User: What surface of the bacterial flagellar biosynthesis protein FlgB does this 68-residue minibinder cover?
Target, FlgB: MDFGLVNPAVRIALDGLMMRQEAIANNVANLSTPNYTATNIEFEGALSAALDMPGSGSATTQSFVSVIASEAPRTQDGNNVSLEEQTLLGTETNLRLELALRAAEGRFTAMKNVLGGS
Starting design: SNSKLIELLEEVAKEVKKAKTWSEALEVKDKLMDKFVEENGITDPEDIQSVEKLTMLVVIIFGPLKPN

Modelled complex:
């Protein structure tokens, strides 16, 4: 069984979470921009695709992530950014990124305890 | 082969999305990982660590961030 895919999978996870951080920051920066549609980053399929490809070291996360338009309700200005929603998503994404960095370093025990798993 | 590993990761993602808490997600990941390791006769500690790293990434990406 070939486990040479571990490093590409880690890179895709980290890059995808960082891209999600950036998308959230862009959404918040455009909270008052008329007709702005918030975007989300999804990369669930990217992990599967990267693991299935021969020679997977050449693929980038940008090739395997999806930018998804938010369907949240729009204000009078046509903008659909929710600051409350984006703030919650940002907090969640920061935590997932911290956990992914610890996993990349092999710190599995500490990672199990981060969310109060005493 | 990669196909068996991909099937594991997809199953972990599916089950972890159903979990309500972080501890539940870790428990189901451990069960699926242990079954995979046993069924495929994986005994090398580095290979076991690789399976754990991959399955843990799936929990991190898809799991609930709710404490117990």
């Amino acid at each position: 069984m070939d486990f040479g895919l571990v490093n590409p999978a880690v890179r895709i996870a980290l890059d995808g979470l960082m891209m999600r951080q950036e998308a959230i920051a862009n959404n918040v920066a455009n909270l008052s921009t008329p007709n702005y549609t918030a975007t989300n980053i999804e990369f669930e399929g990217a992990l599967s695709a990267a693991l299935d490809m021969p020679g997977s070291g050449s693929a980038t996360t940008q090739s395997f992530v999806s930018v998804i338009a938010s369907e949240a309700p729009r204000t009078q200005d046509g903008n659909n950014v929710s600051l409350e929603e984006q703030t919650l998503l940002g907090t969640e994404t920061n935590l997932r990124l911290e956990l992914a960095l610890r996993a990349a370093e092999g710190r599995f025990t500490a990672m199990k305890n981060v969310l109060g798993g005493s | 082969s990669n196909s068996k590993l991909i099937e594991l990761l997809e199953e972990v993602a599916k089950e972890v999305k159903k979990a309500k808490t972080w501890s539940e997600a870790l428990e189901v990941k451990d069960k699926l990982m242990d079954k995979f390791v046993e069924e495929n006769g994986i005994t090398d500690p580095e290979d076991i660590q690789s399976v754990e790293k991959l399955t843990m990434l799936v929990v991190i990406i898809f799991g609930p961030l709710k404490p117990n």

Reply: Mostly an oily one, built from several helices of the target. Val6, Val10 and Ala13 line one side, Leu95, Leu99, Ala100 and Met111 another, with Phe43 on a strand nearby. Met1 and Phe3 sit at one edge, and charged Arg96 and Lys112 break up the grease. The binder lays three helices and a loop against this. The complexes are computer models, and every binding effect discussed here is a prediction scored from them, not a measurement.

User: Could S23D, on helix 2 of the binder, weaken the interaction with the target?

Reply: Yes, it likely weakens it, so the starting design remains the best design so far. Ser23 only grazes the target's Gly117. Asp23 grazes Gly116, Gly117 and Ser118, which is slightly more contact, not less. The contacts therefore don't explain the predicted loss.

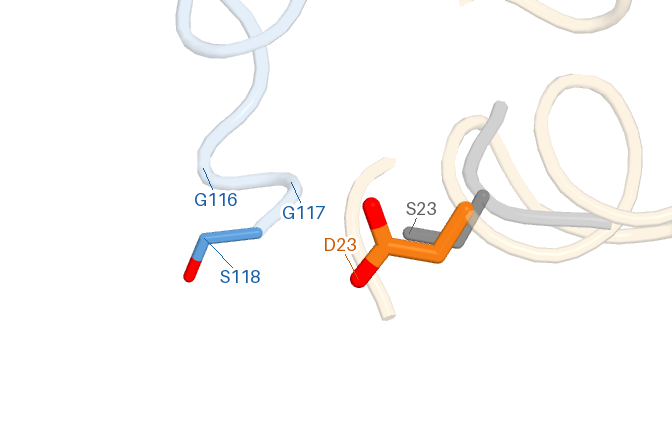
S23D, with the old serine in gray, the new aspartate in orange and the target's Gly116, Gly117 and Ser118 in blue. Throughout, dashed lines are the polar contacts of just the one model drawn; some don't hold up in repeat predictions, and the text doesn't count them.

User: Does the P64W variant bind the target less well than the best design so far?

Reply: Yes, less well, by prediction, and it is not carried forward. Pro64 sits in the binder's final loop, lightly touching the target's Leu115. With Trp64 the model settles on no reliable arrangement, so there are no new contacts to compare. Perhaps so large a side chain is hard to accommodate there.

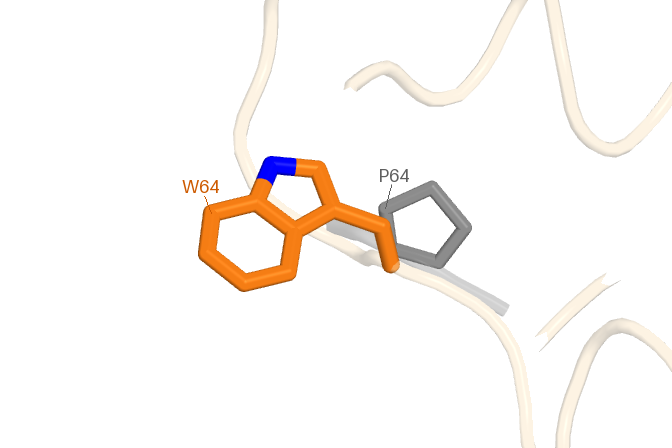
P64W in the binder's loop, with no target residue close enough to be drawn.

User: Would K4L, S50F and V59M together help or hurt the interaction with the target?

Reply: Hurt, and by a large margin in the predictions; the starting design stands. Lys4 lies near the target's Met1, Ser50 rests against Phe3, and Val59 comes close to Arg96. The triple variant has no dependable predicted pose, so its contacts can't explain the loss, and nothing shows which mutation is responsible.

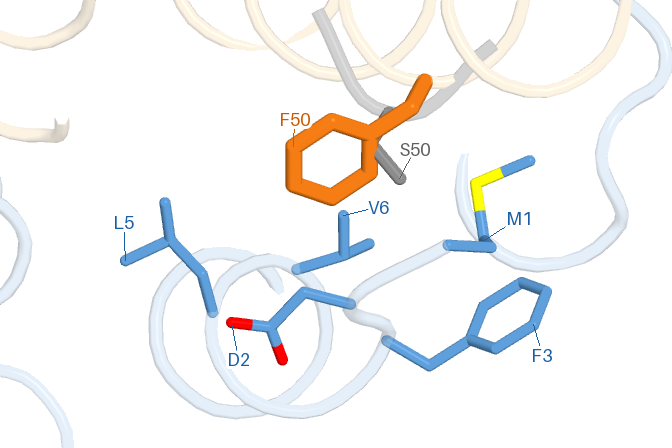
S50F, one of the three mutations, near the target's Met1, Asp2, Phe3, Leu5 and Val6.

User: Weaker or stronger: the binder with E10S, M56F and I60R?

Reply: Much weaker, according to the predictions, so this candidate is dropped. Glu10 sits near the target's Ser48. Met56 covers Phe108 and Met111, while Ile60 nestles against Arg96, Leu99, Ala100 and Met111. Again the model finds no trustworthy pose. Arg60 would bring positive charge towards the target's Arg96, which may contribute, but the three mutations can't be separated.

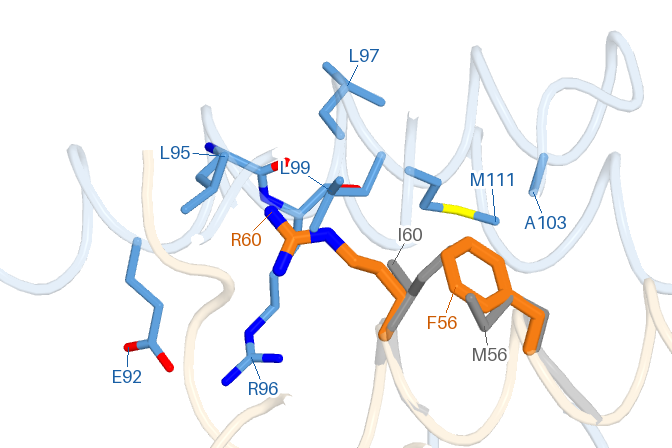
I60R and M56F laid onto the earlier design's pose, near the target's Glu92, Leu95, Arg96, Leu97, Leu99, Ala103 and Met111.

User: What's the likely effect of E10D alone?

Reply: Likely a large gain in binding, and this candidate becomes the best design so far. Glu10 merely brushes the target's Ser48, whereas Asp10 forms a hydrogen bond with it. Nearby, the binder's Ile6 moves from the target's Leu51 to Ser48, and Phe62 trades Glu44 for Phe43. The negative charge is kept, so the shorter side chain probably suits this spot better.

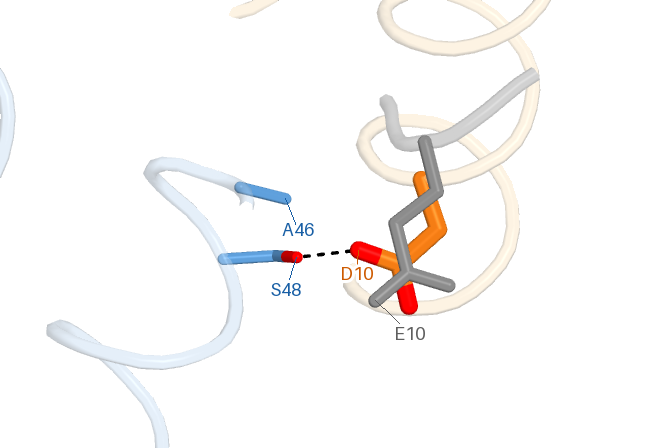
E10D beside the target's Ala46 and Ser48.

User: How do L26M, D47I and P67I, added to that design, alter the way the binder recognises the target?

Reply: Recognition is expected to worsen, so the E10D design is kept. Met26 loses Leu26's contact with the target's Lys112. Ile47 still covers Phe3, as Asp47 does, and Ile67 finds no lasting contact. Elsewhere the binder's Met56 loses Phe108 and Leu65 loses Leu115, though Ile42 gains Met1. Less cover may explain the result, but no single mutation can be blamed.

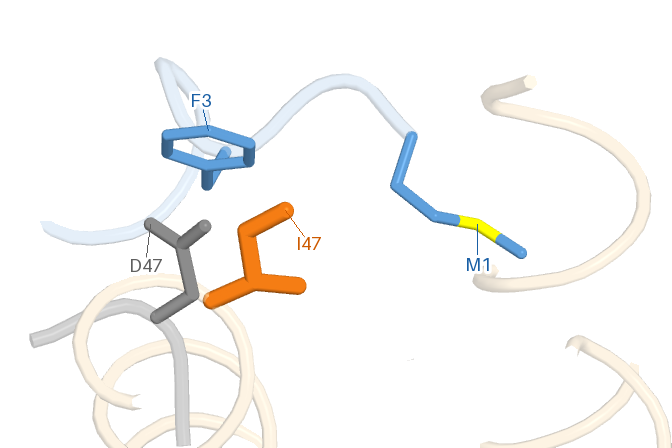
D47I, one of the three mutations, near the target's Met1 and Phe3.

User: Could S23D weaken the interaction with the target now that Asp10 is in place?

Reply: Yes, it likely weakens it a great deal, and the best design so far is unchanged. Neither Ser23 nor Asp23 holds a steady contact with the target here. The differences are elsewhere: the binder's Ile6 leaves Ser48 for Leu51, Leu9 also reaches Leu51, and Glu52 loses Phe108. Those small shifts don't clearly account for so large a loss.

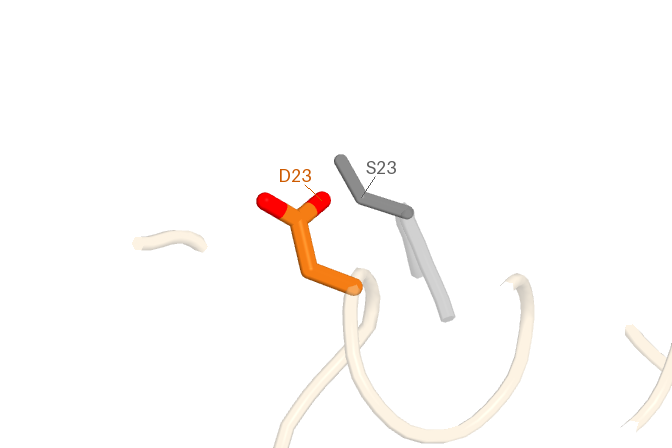
S23D in the Asp10 design, with no target residue close enough to be drawn.

User: Does the L9Q variant bind the target less well than the best design so far?

Reply: Yes, far less well, by prediction, so Leu9 stays. On helix 1, Leu9 rests against the target's Ser48. Gln9 instead hydrogen-bonds to Asn7, and the whole binder shifts. Asp10 follows, giving up its hydrogen bond to Ser48 for one to Asn7, while the binder's Leu5 loses Phe3. A polar side chain in place of an oily one seems to favor a different, poorer arrangement.

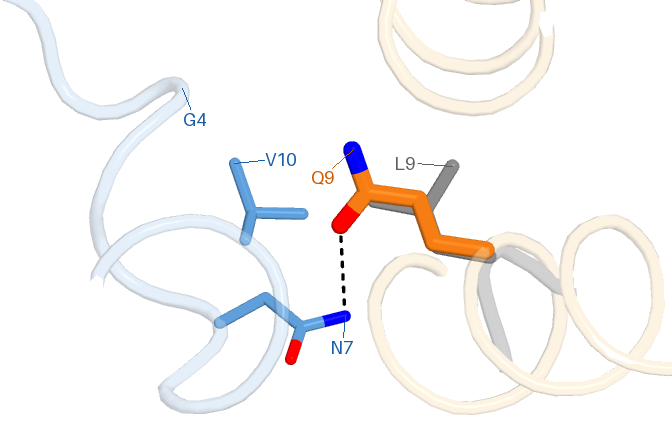
L9Q, with the old binder laid onto the new pose, near the target's Gly4, Asn7 and Val10.

User: Would W22N help or hurt the interaction with the target?

Reply: Hurt, and severely, the predictions suggest; Trp22 is retained. From helix 2, Trp22 covers the target's Leu99, Val114 and Leu115, and its side chain hydrogen-bonds to the backbone of Met111. Asn22 keeps only Leu115, including a hydrogen bond to its backbone. The binder's Leu65 also loses Glu92 and Leu115. A small polar side chain probably can't replace the broad oily cover of tryptophan.

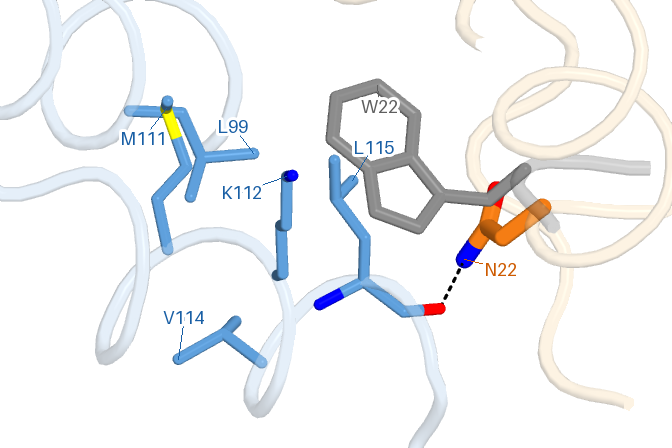
W22N near the target's Leu99, Met111, Lys112, Val114 and Leu115.

User: Weaker or stronger: the binder with D10Q?

Reply: Weaker, by prediction, so Asp10 remains. Its hydrogen bond to the target's Ser48 disappears, and Gln10 makes no steady contact in its place. The binder's Ile6 and Leu9 pick up Leu51, but Phe62 loses Phe43. Glutamine is longer and uncharged, and losing the Ser48 bond is the likeliest reason for the drop.

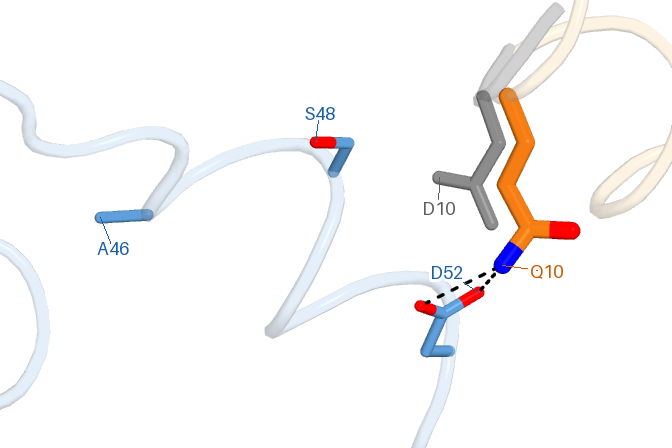
D10Q near the target's Ala46, Ser48 and Asp52.

User: What's the likely effect of D10K, which reverses the charge?

Reply: Likely a loss in binding, and the best design so far still stands. Lys10 does find a partner, a salt bridge with the target's Asp52, but the hydrogen bond to Ser48 is gone. The binder's Ile6 also leaves Ser48, and Phe62 moves from Phe43 to Glu44. The new charge pairing apparently doesn't make up for what is lost.

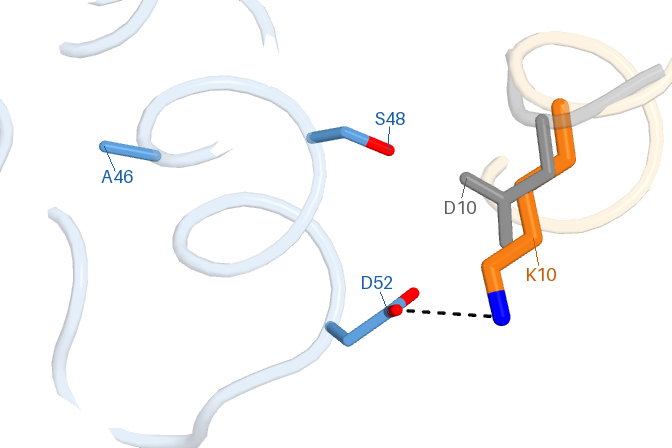
D10K near the target's Ala46, Ser48 and Asp52.

User: How does L65Y alter the way the binder recognises the target?

Reply: Recognition is predicted to become much worse, so Leu65 is kept. This loop residue covers the target's Glu92, Leu95, Arg96 and Leu115. Tyr65 holds on to Glu92 and Leu95 but loses the other two, and the binder's Ile6 lets go of Ser48. The bulkier, more polar tyrosine probably fits this mostly oily corner less well.

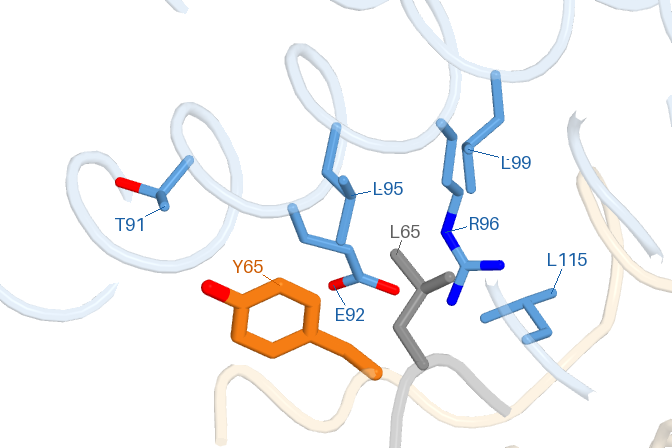
L65Y near the target's Thr91, Glu92, Leu95, Arg96, Leu99 and Leu115.

User: Could K53S weaken the interaction with the target?

Reply: Yes, it likely weakens it greatly, and the design with Lys53 remains the one to beat. On helix 3, Lys53 lies over the target's Val6 and Phe108, and its side chain hydrogen-bonds to the backbone of Ala104. Ser53 still touches Val6 and Phe108 but loses that bond, and the binder's Leu57 loses Ala100. Serine is small and polar, so it probably offers too little cover here.

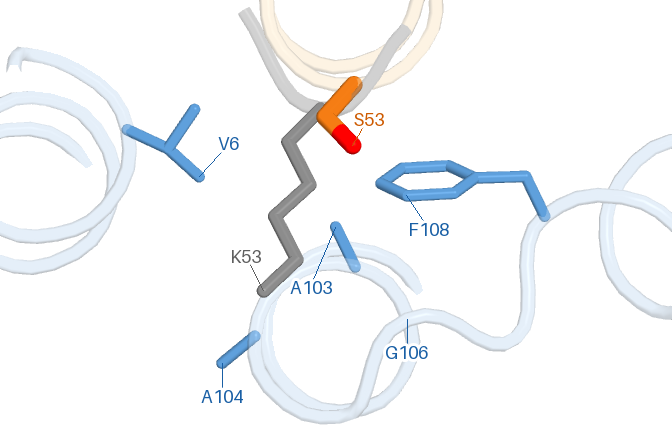
K53S near the target's Val6, Ala103, Ala104, Gly106 and Phe108.

User: Does the variant with S3A, K53I and I61L bind the target less well than the best design so far?

Reply: No, it is predicted to bind better, and it becomes the best design so far. Position 3 has no steady contact before or after. Ile53 keeps the target's Val6 but gives up Phe108 and the hydrogen bond to Ala104. Leu61 keeps Ala13, Leu17 and Phe43 and adds Leu47 and Phe64. That wider oily contact may help, but the mutations came together, so none can claim the gain.

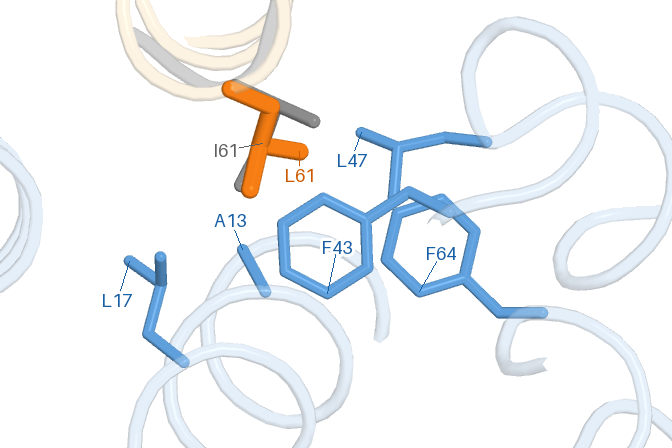
I61L, one of the three mutations, near the target's Ala13, Leu17, Phe43, Leu47 and Phe64.

User: Would S23D help or hurt the interaction with the target in this newer design?

Reply: Neither, really: predicted binding is about the same, and Ser23 is kept. Asp23 now comes just within reach of the target's Lys112, and the binder's Glu52 forms a salt bridge with that lysine. However, the binder's Lys29 also moves close to it, setting two positive charges near each other. These effects may roughly cancel.

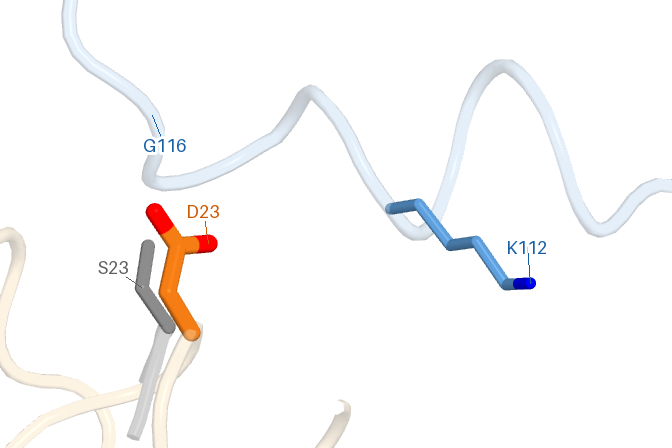
S23D in the newer design, near the target's Lys112 and Gly116.

User: Weaker or stronger: the binder with L61F?

Reply: Much weaker, by prediction, so Leu61 stays. Phe61 still covers the target's Ala13, Leu17, Phe43 and Leu47 but loses Phe64. Further away, the binder's Ile6 loses Ser48, Ala13 loses Ala46 and Trp22 loses Leu99. Phenylalanine is oily too, so its bulkier ring is the more likely problem.

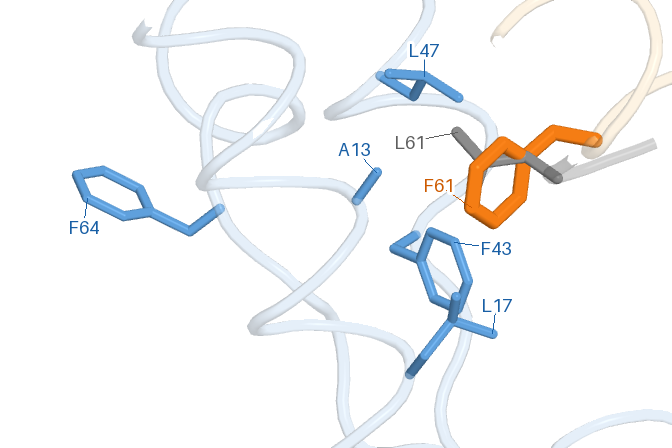
L61F near the target's Ala13, Leu17, Phe43, Leu47 and Phe64.

User: Which design is the best overall, then?

Reply: The one carrying E10D, S3A, K53I and I61L, predicted to bind far better than the starting design.
Final design: SNAKLIELLDEVAKEVKKAKTWSEALEVKDKLMDKFVEENGITDPEDIQSVEILTMLVVILFGPLKPN

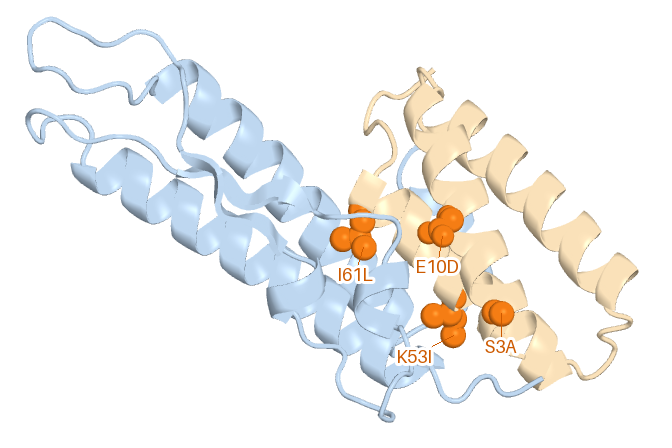
The whole final complex, with the target in pale blue, the binder in pale orange and the side chains that differ from the start as orange spheres.

User: So what does this target want from a binder?

Reply: The predictions favor broad oily cover with a few well-placed polar contacts. Trp22 should stay large and oily over the target's Leu99 and Leu115, and Leu65 should stay leucine beside Leu95, Arg96 and Leu115. Leu9 also looks worth keeping, since a polar replacement shifts the binder.

Position 10 favors aspartate, which reaches the target's Ser48; glutamate, glutamine and lysine all look poorer. Position 61 favors leucine over phenylalanine, though its advantage over isoleucine was never isolated. At position 53, lysine and isoleucine both appear in good designs, while serine looks costly.

Ile60 covers Arg96, Leu99, Ala100 and Met111, and its backbone, like that of Gly63, hydrogen-bonds to Arg96. Keeping it oily seems prudent, though arginine was tried there only alongside other mutations. Tryptophan at position 64 is best avoided, and aspartate at position 23 brings no predicted gain in any design tried.